Scientist: The target is the phage head-tail adapter protein, with this sequence: MIQDFFCNTIKLLKREELVSYQDGIPKKTYKETTKEVPCRVGKLNLKDFKDLQFLSKIADVDILTRKLFTSAECPLEVKDQLIWEGKTYKVIYVYEAQAKAGVHHKRSFIQLVE

The starting minibinder is: QNYDLDDPKEAKAYLKALLAEAKERLSKEDFANLRKIMIEQKEKEGPEGSLADVIHPMYYYFLAALAAQ

Folding the sequences together gives this model.
């Protein structure tokens, strides 16, 4: 059996809306949860760097920026935070694509938070 | 076996292994579709693109095709 392409794990930090009632009036609150998500973390090559600058208008190169491969179902959004190898990253771009055979996949860029 | 797909030699080995397993486990039609994804993604990524970006949608299709069997 070939090694799973998704050989890494991140802890995705998600904010979930909770609705409760106070005197018959709905009240919204937010709770942060973590979800463990299978993925692959890779380094940026020159093409990735150019694509990121073009698509995101980010002028500065961050040497600690990483490429994140996930399934299409992964609920990654720009500005989400995640933990990988004990360090916190912020999602700075999510690129969604569909291959000719109709396969939907996600490629994201994440940047280390200081 | 841990493949470092940032290394072109290891990415090539992974791609060969994926194609070999897919040929064994998928129908002829699904394997043909997998190869079409490979060709399309190689064209999109160009000569300076990474094989990891090619393998990513291929692997996802491979899992989906297996689940449908």
């Amino acid at each position: 059996m070939i090694q799973d392409f998704f050989c890494n794990t991140i802890k995705l930090l998600k904010r979930e809306e909770l609705v409760s009632y106070q005197d018959g009036i709905p009240k919204k609150t937010y709770k942060e949860t973590t979800k463990e998500v299978p993925c692959r973390v890779g380094k940026l090559n020159l093409k990735d760097f150019k694509d990121l600058q073009f698509l995101s208008k980010i002028a500065d190169v961050d040497i600690l920026t990483r490429k994140l491969f996930t399934s299409a179902e992964c609920p990654l959004e720009v500005k989400d935070q995640l933990i990988w190898e004990g360090k916190t990253y912020k999602v700075i771009y999510v690129y969604e694509a569909q291959a000719k055979a109709g396969v939907h996949h996600k490629r994201s860029f994440i940047q280390l938070v200081e | 076996q841990n493949y470092d797909l940032d290394d072109p030699k290891e990415a090539k080995a992974y791609l060969k292994a994926l194609l070999a397993e897919a040929k064994e486990r998928l129908s002829k039609e699904d394997f043909a579709n997998l190869r079409k994804i490979m060709i399309e993604q190689k064209e999109k990524e160009g000569p300076e693109g990474s094989l990891a970006d090619v393998i990513h949608p291929m692997y996802y299709y491979f899992l989906a095709a297996l689940a449908a069997q």

Colleague: All structures and outcomes here are computed predictions, not measurements.

Scientist: The first trial changes the binder's A to M at position 17, I to M at 37, E to D at 45 and Y to H at 60. What happens?

Colleague: It ranks about the same, so the start remains the running best. In helix 3, H60 loses tyrosine's hydrogen bond to target E73 but meets target F6 and H105. In helix 2, the shorter D45 gives up salt bridges to target K47 and R107, and M37 only grazes the target. Helix 1's M17 adds contact with target Q3. Gains and losses may cancel.

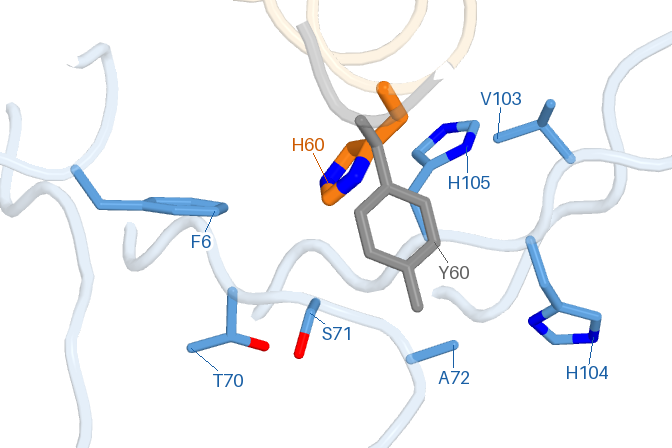
Y to H at position 60, old side chain gray and new orange, with target F6, V103 and H105 in blue. Each close-up shows one of several predicted models, with close polar atoms joined by dashes; the text follows the consensus of the predictions, so the two can differ.

Scientist: What about Y to F at position 14 and M to L at 38?

Colleague: That ranks worse. In helix 1, F14 still lies against target I2, Q3 and F5, but lacks the hydroxyl that bonds to the backbone of the latter two. Position 38 has no lasting target contact either way, so the hydroxyl is the likelier explanation.

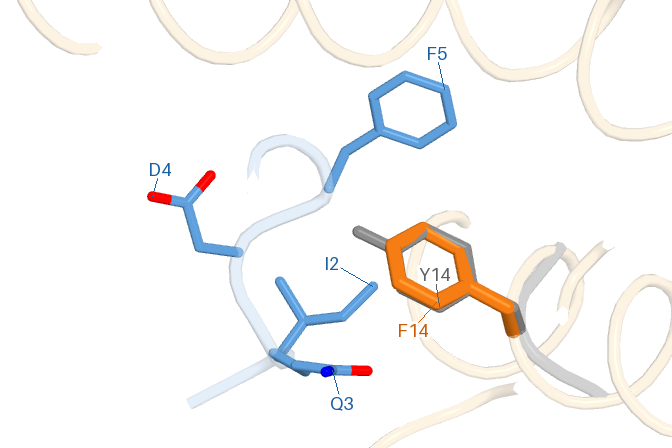
Y to F at position 14, beside target I2, Q3 and F5.

Scientist: And L to F at position 5, Y to F at 14, A to S at 17 and I to V at 37?

Colleague: Far worse, with no reliable placement on the target. The binder's loop residue L5 normally nestles against target F5 and R40. A bulkier ring there might compound the missing hydroxyl at 14, but the new contacts are unknown.

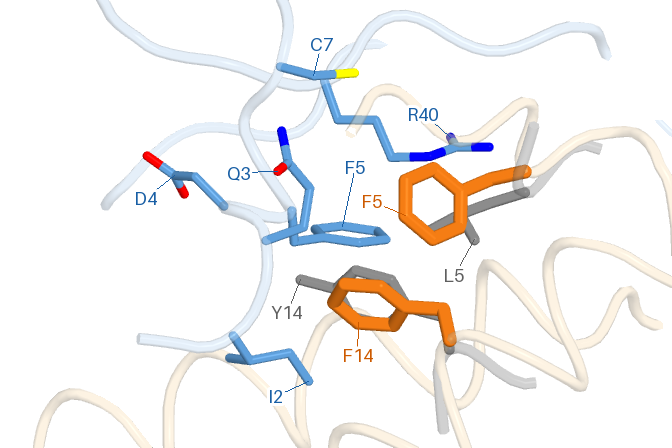
Y to F at position 14 and L to F at 5, near target Q3, F5 and R40.

Scientist: Suppose we take Q to Y at position 1, Y to R at 14, K to H at 44 and P to E at 57?

Colleague: It also ranks far worse, and its docking is uncertain. Charges replace binder Y14, which covers the target's N-terminal stretch, and helix 3's P57, which rests on target H105. Either site may favor uncharged packing.

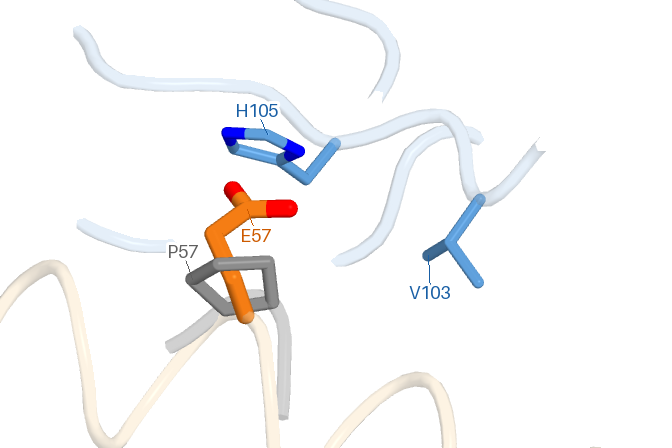
P to E at position 57, laid onto the earlier pose beside target V103 and H105.

Scientist: How do L to K at position 18 and H to F at 56 fare?

Colleague: They rank far worse, without a dependable complex. Lysine puts a charge where helix 1's L18 meets the hydrophobic target I2. In helix 3, phenylalanine cannot make H56's hydrogen bond to the target's T70 backbone. Both could contribute.

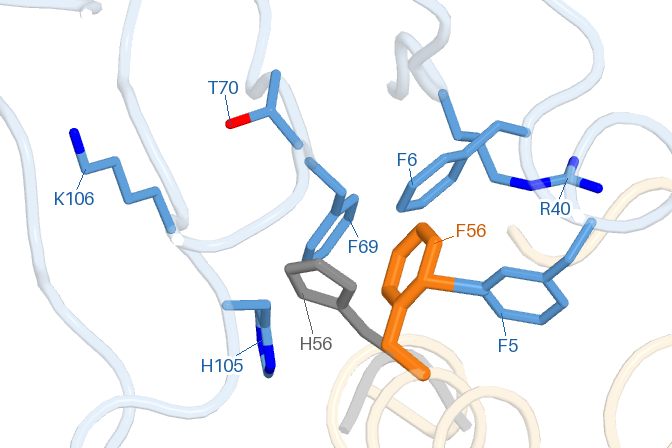
H to F at position 56, among target F5, F6, F69 and T70.

Scientist: What comes of E to I at position 40 and Y to R at 60?

Colleague: The ranking is essentially unchanged, and the start stays. Binder I40 loses glutamate's hydrogen bond to the target's K100 backbone, while R60 turns the hydrogen bond with target E73 into a salt bridge. One may offset the other.

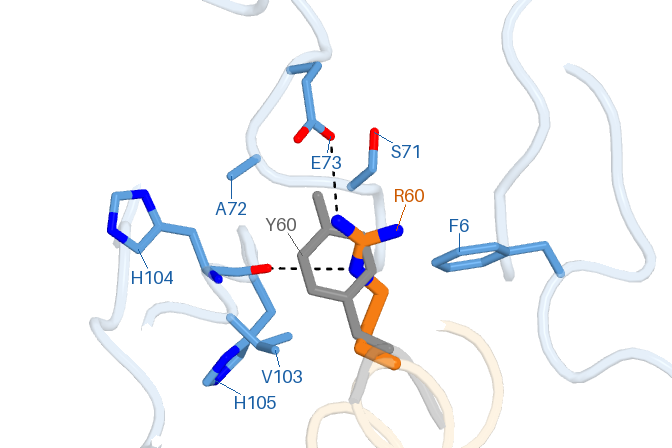
Y to R at position 60, near target F6, E73 and V103.

Scientist: And Q to N at position 1, N to D at 2, I to V at 37 and Y to M at 60?

Colleague: This ranks far better and becomes the running best, with all four carried forward. M60 gives up target E73 and H104, keeps S71 and V103, and reaches F6. Flexible, nonpolar methionine plausibly suits that largely hydrophobic patch. Binder D2 still bonds to target Q3, but N1 only brushes it, and V37 leaves target A99 and A101. The contacts don't fully explain so large a gain, and no replacement is isolated.

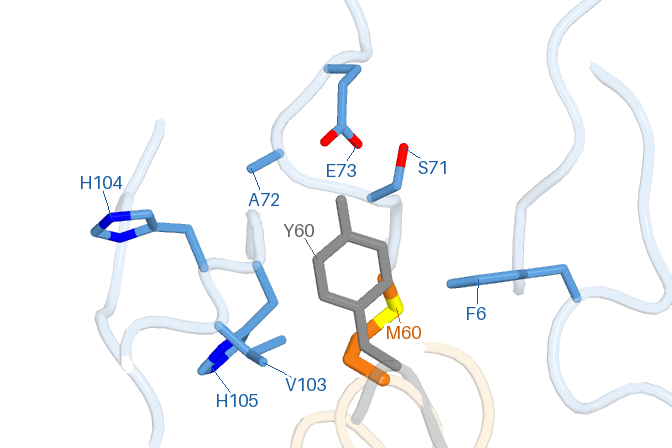
Y to M at position 60, beside target F6, S71 and V103.

Scientist: From there, what about Y to L at position 3, Q to G at 41, E to M at 48 and P to K at 57?

Colleague: It ranks worse. In the binder's loops, L3 keeps its backbone hydrogen bonds but loses the ring's packing against target Q3, and M48 forfeits a salt bridge to target K50. K57 still meets target H105, while glycine at 41 may loosen helix 2.

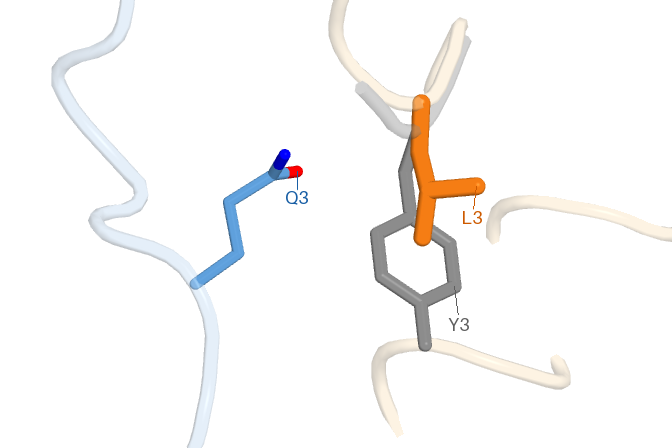
Y to L at position 3, next to target Q3.

Scientist: How about D to N at position 2 and F to W at 62?

Colleague: The pair ranks better, and both enter the running best. The restored N2 keeps the hydrogen bond to target Q3 and adds packing against it. In helix 3, the larger W62 settles against target I2, which phenylalanine scarcely reaches. Binder S50 also gains a hydrogen bond to target K67. Fuller coverage of the target's N-terminus may explain the gain.

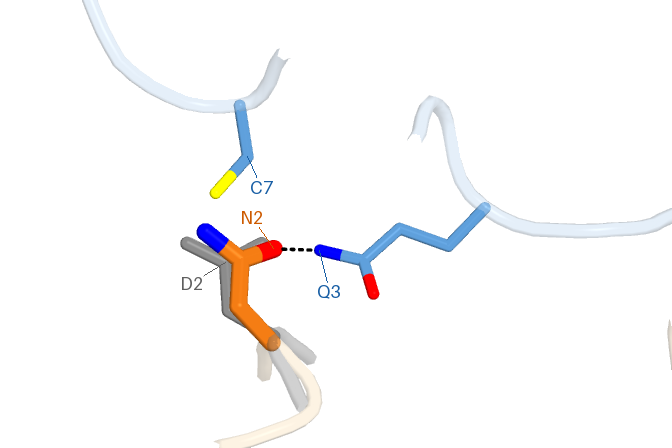
D to N at position 2, with target Q3 and C7.

Scientist: What do D to E at position 53 and P to Y at 57 do?

Colleague: They rank far worse, which the contacts don't readily explain. In helix 3, E53 retains the salt bridges to target K67 and R107, and Y57 adds target A97 and A99. Binder E48 and S50 do lose hydrogen bonds to target N45 and K67, so the larger side chains may disturb the neighboring loop.

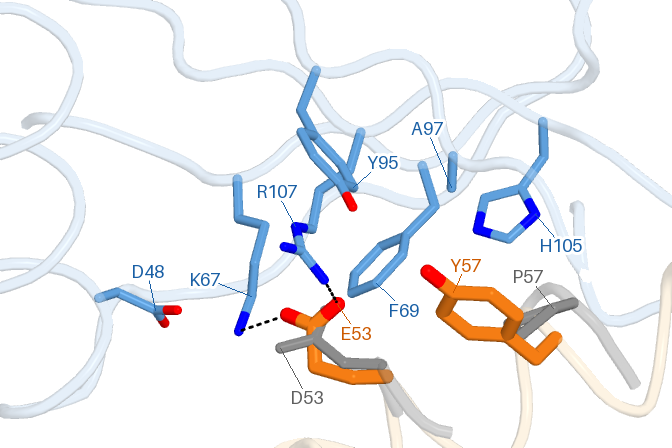
D to E at position 53 and P to Y at 57, near target K67, H105 and R107.

Scientist: And Y to F at position 3, V to I at 37, P to D at 57 and M to F at 60?

Colleague: That design ranks far worse and finds no trustworthy pose. Aspartate brings charge to proline's contact with target H105, and a rigid ring replaces methionine against target F6 and V103. Either might spoil the fit.

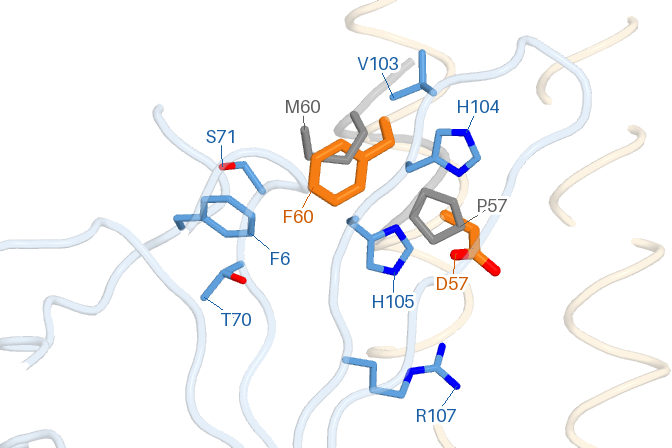
M to F at position 60 and P to D at 57, near target F6, V103 and H105.

Scientist: What happens with E to D at position 48 and H to F at 56?

Colleague: It ranks worse. F56 stays among target F5, F6, F69 and H105 but loses the bond to the T70 backbone. Binder D48 gains a salt bridge to target K50, while E45 loses its bridge to target K47. The pocket around position 56 seems to want a polar ring, though both replacements could matter.

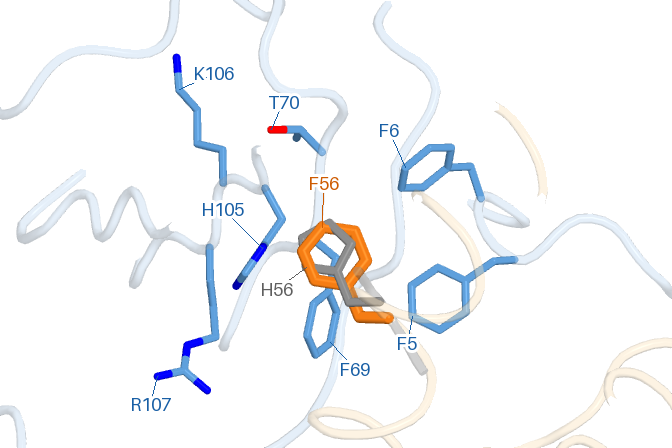
H to F at position 56, beside target F69, T70 and H105.

Scientist: Suppose those two replacements come with N to Q at position 1 and L to I at 66?

Colleague: Again it ranks worse than the running best. Position 1 only skims target Q3, and 66 has no steady contact, before or after. The bond to target T70 is still missing, and binder A52 again leaves target F69, so the additions appear to repair little.

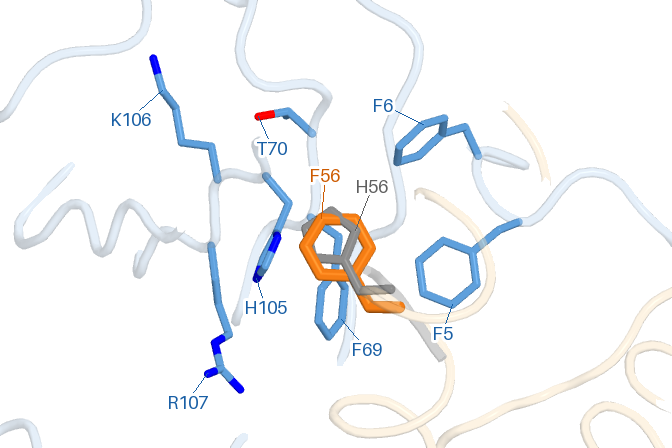
H to F at position 56, with target F5, F6 and T70.

Scientist: What about Y to W at position 3, L to A at 18, E to D at 21 and D to P at 53?

Colleague: The result is far worse, with no convincing arrangement. Shortening helix 1's L18 and E21 probably uncovers target I2. Proline cannot supply D53's salt bridges to target K67 and R107.

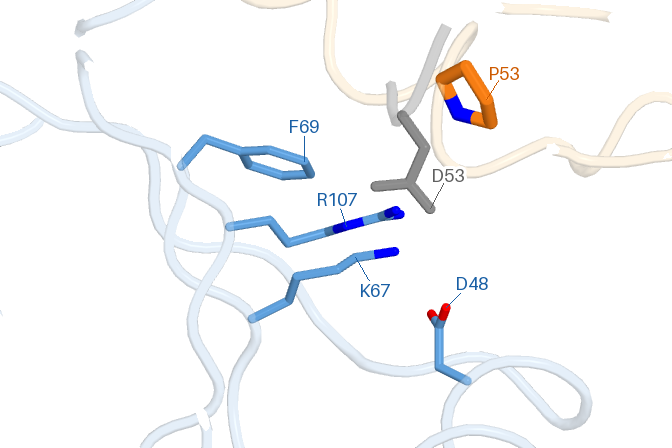
D to P at position 53, laid onto the earlier pose near target K67, F69 and R107.

Scientist: And N to G at position 2, A to Y at 17, E to L at 21 and H to I at 56?

Colleague: Those rank far worse, leaving the pose unresolved. They remove side chains that hydrogen-bond to target Q3 and the backbone of target I2 and T70. Such directional bonds may help orient the binder.

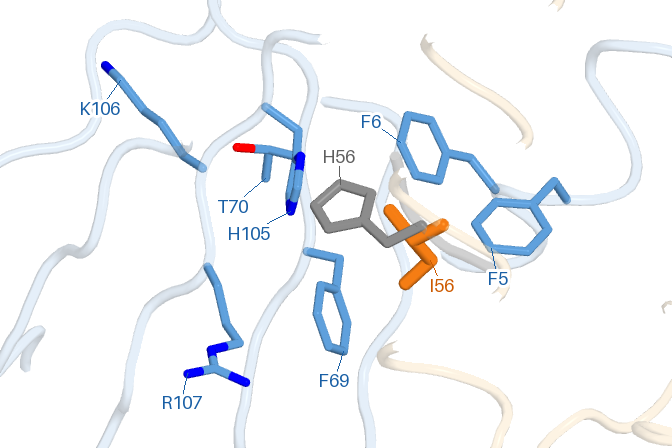
H to I at position 56, among target F6, F69 and T70.

Scientist: How does the binder take E to D at position 48, I to A at 55, H to R at 56 and Y to L at 59?

Colleague: It ranks far worse and cannot be placed with confidence. In the running best, helix 3's I55, H56 and Y59 all touch target F5, and Y59 bonds to target D4. Shrinking two and putting a long, charged side chain at the third probably dismantles that cluster.

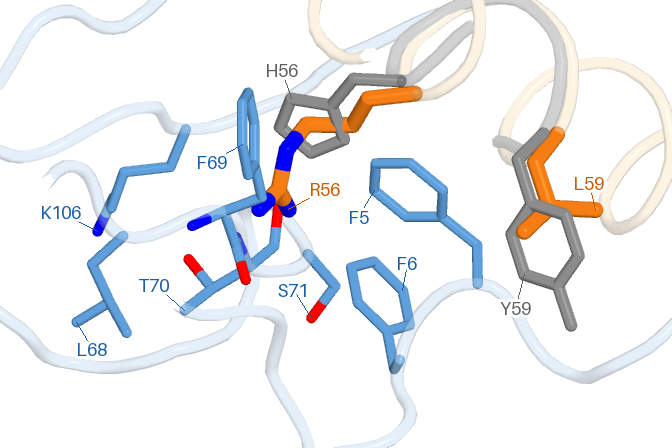
H to R at position 56 and Y to L at 59, laid onto the earlier pose near target F5, F6 and F69.

Scientist: What of L to F at position 18, E to F at 21, E to N at 45 and H to F at 56?

Colleague: This ranks far worse. Binder F18 and F21 still contact target I2, but the hydrogen bonds from positions 21 and 56 to the target backbone disappear, as do position 45's salt bridges to target K47 and R107. Nonpolar packing apparently cannot stand in for those polar contacts.

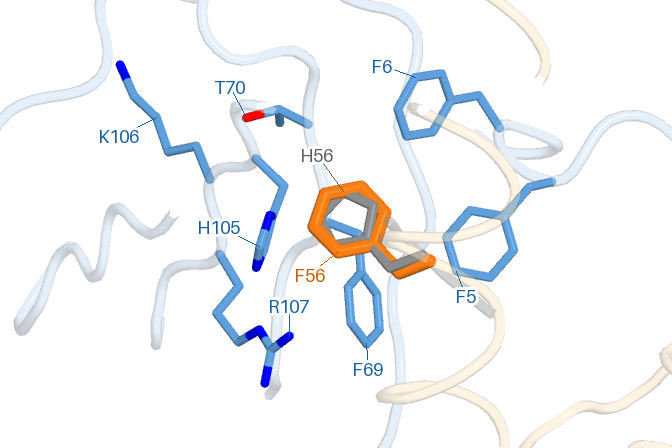
H to F at position 56, near target F69, T70 and K106.

Scientist: Which design is best overall?

Colleague: The one from the ninth trial, which ranks far better than the start and has a confident predicted interface. It carries Q to N at position 1, I to V at 37, Y to M at 60 and F to W at 62: NNYDLDDPKEAKAYLKALLAEAKERLSKEDFANLRKVMIEQKEKEGPEGSLADVIHPMYMYWLAALAAQ

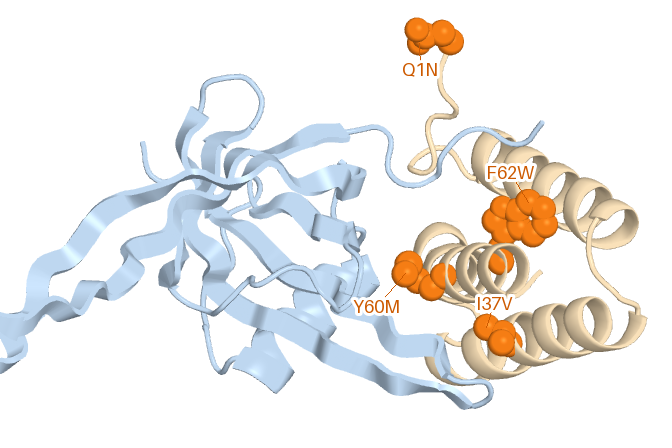
The final complex, target pale blue and binder pale orange, with side chains that differ from the start as orange spheres.

Scientist: So what does this target want from a binder?

Colleague: The predictions favor hydrophobic packing secured by hydrogen bonds to the target's backbone. Around target I2, Q3 and F5, that means binder N2, Y3 and L5, a hydroxyl-bearing Y14, nonpolar L18 and W62, and a hydrogen-bonding E21. Against target F5, F6, F69 and V103, they favor helix 3's I55, H56, Y59 and M60, with histidine providing both a ring and a bond to target T70. Position 60 is comparatively tolerant. Acidic side chains at 45 and 53 complement target K47, K67 and R107.

They disfavor trading those polar contacts for nonpolar bulk, and every design replacing binder Y14, H56 or P57 ranks lower. Since the replacements come in groups, each single-position preference remains an inference.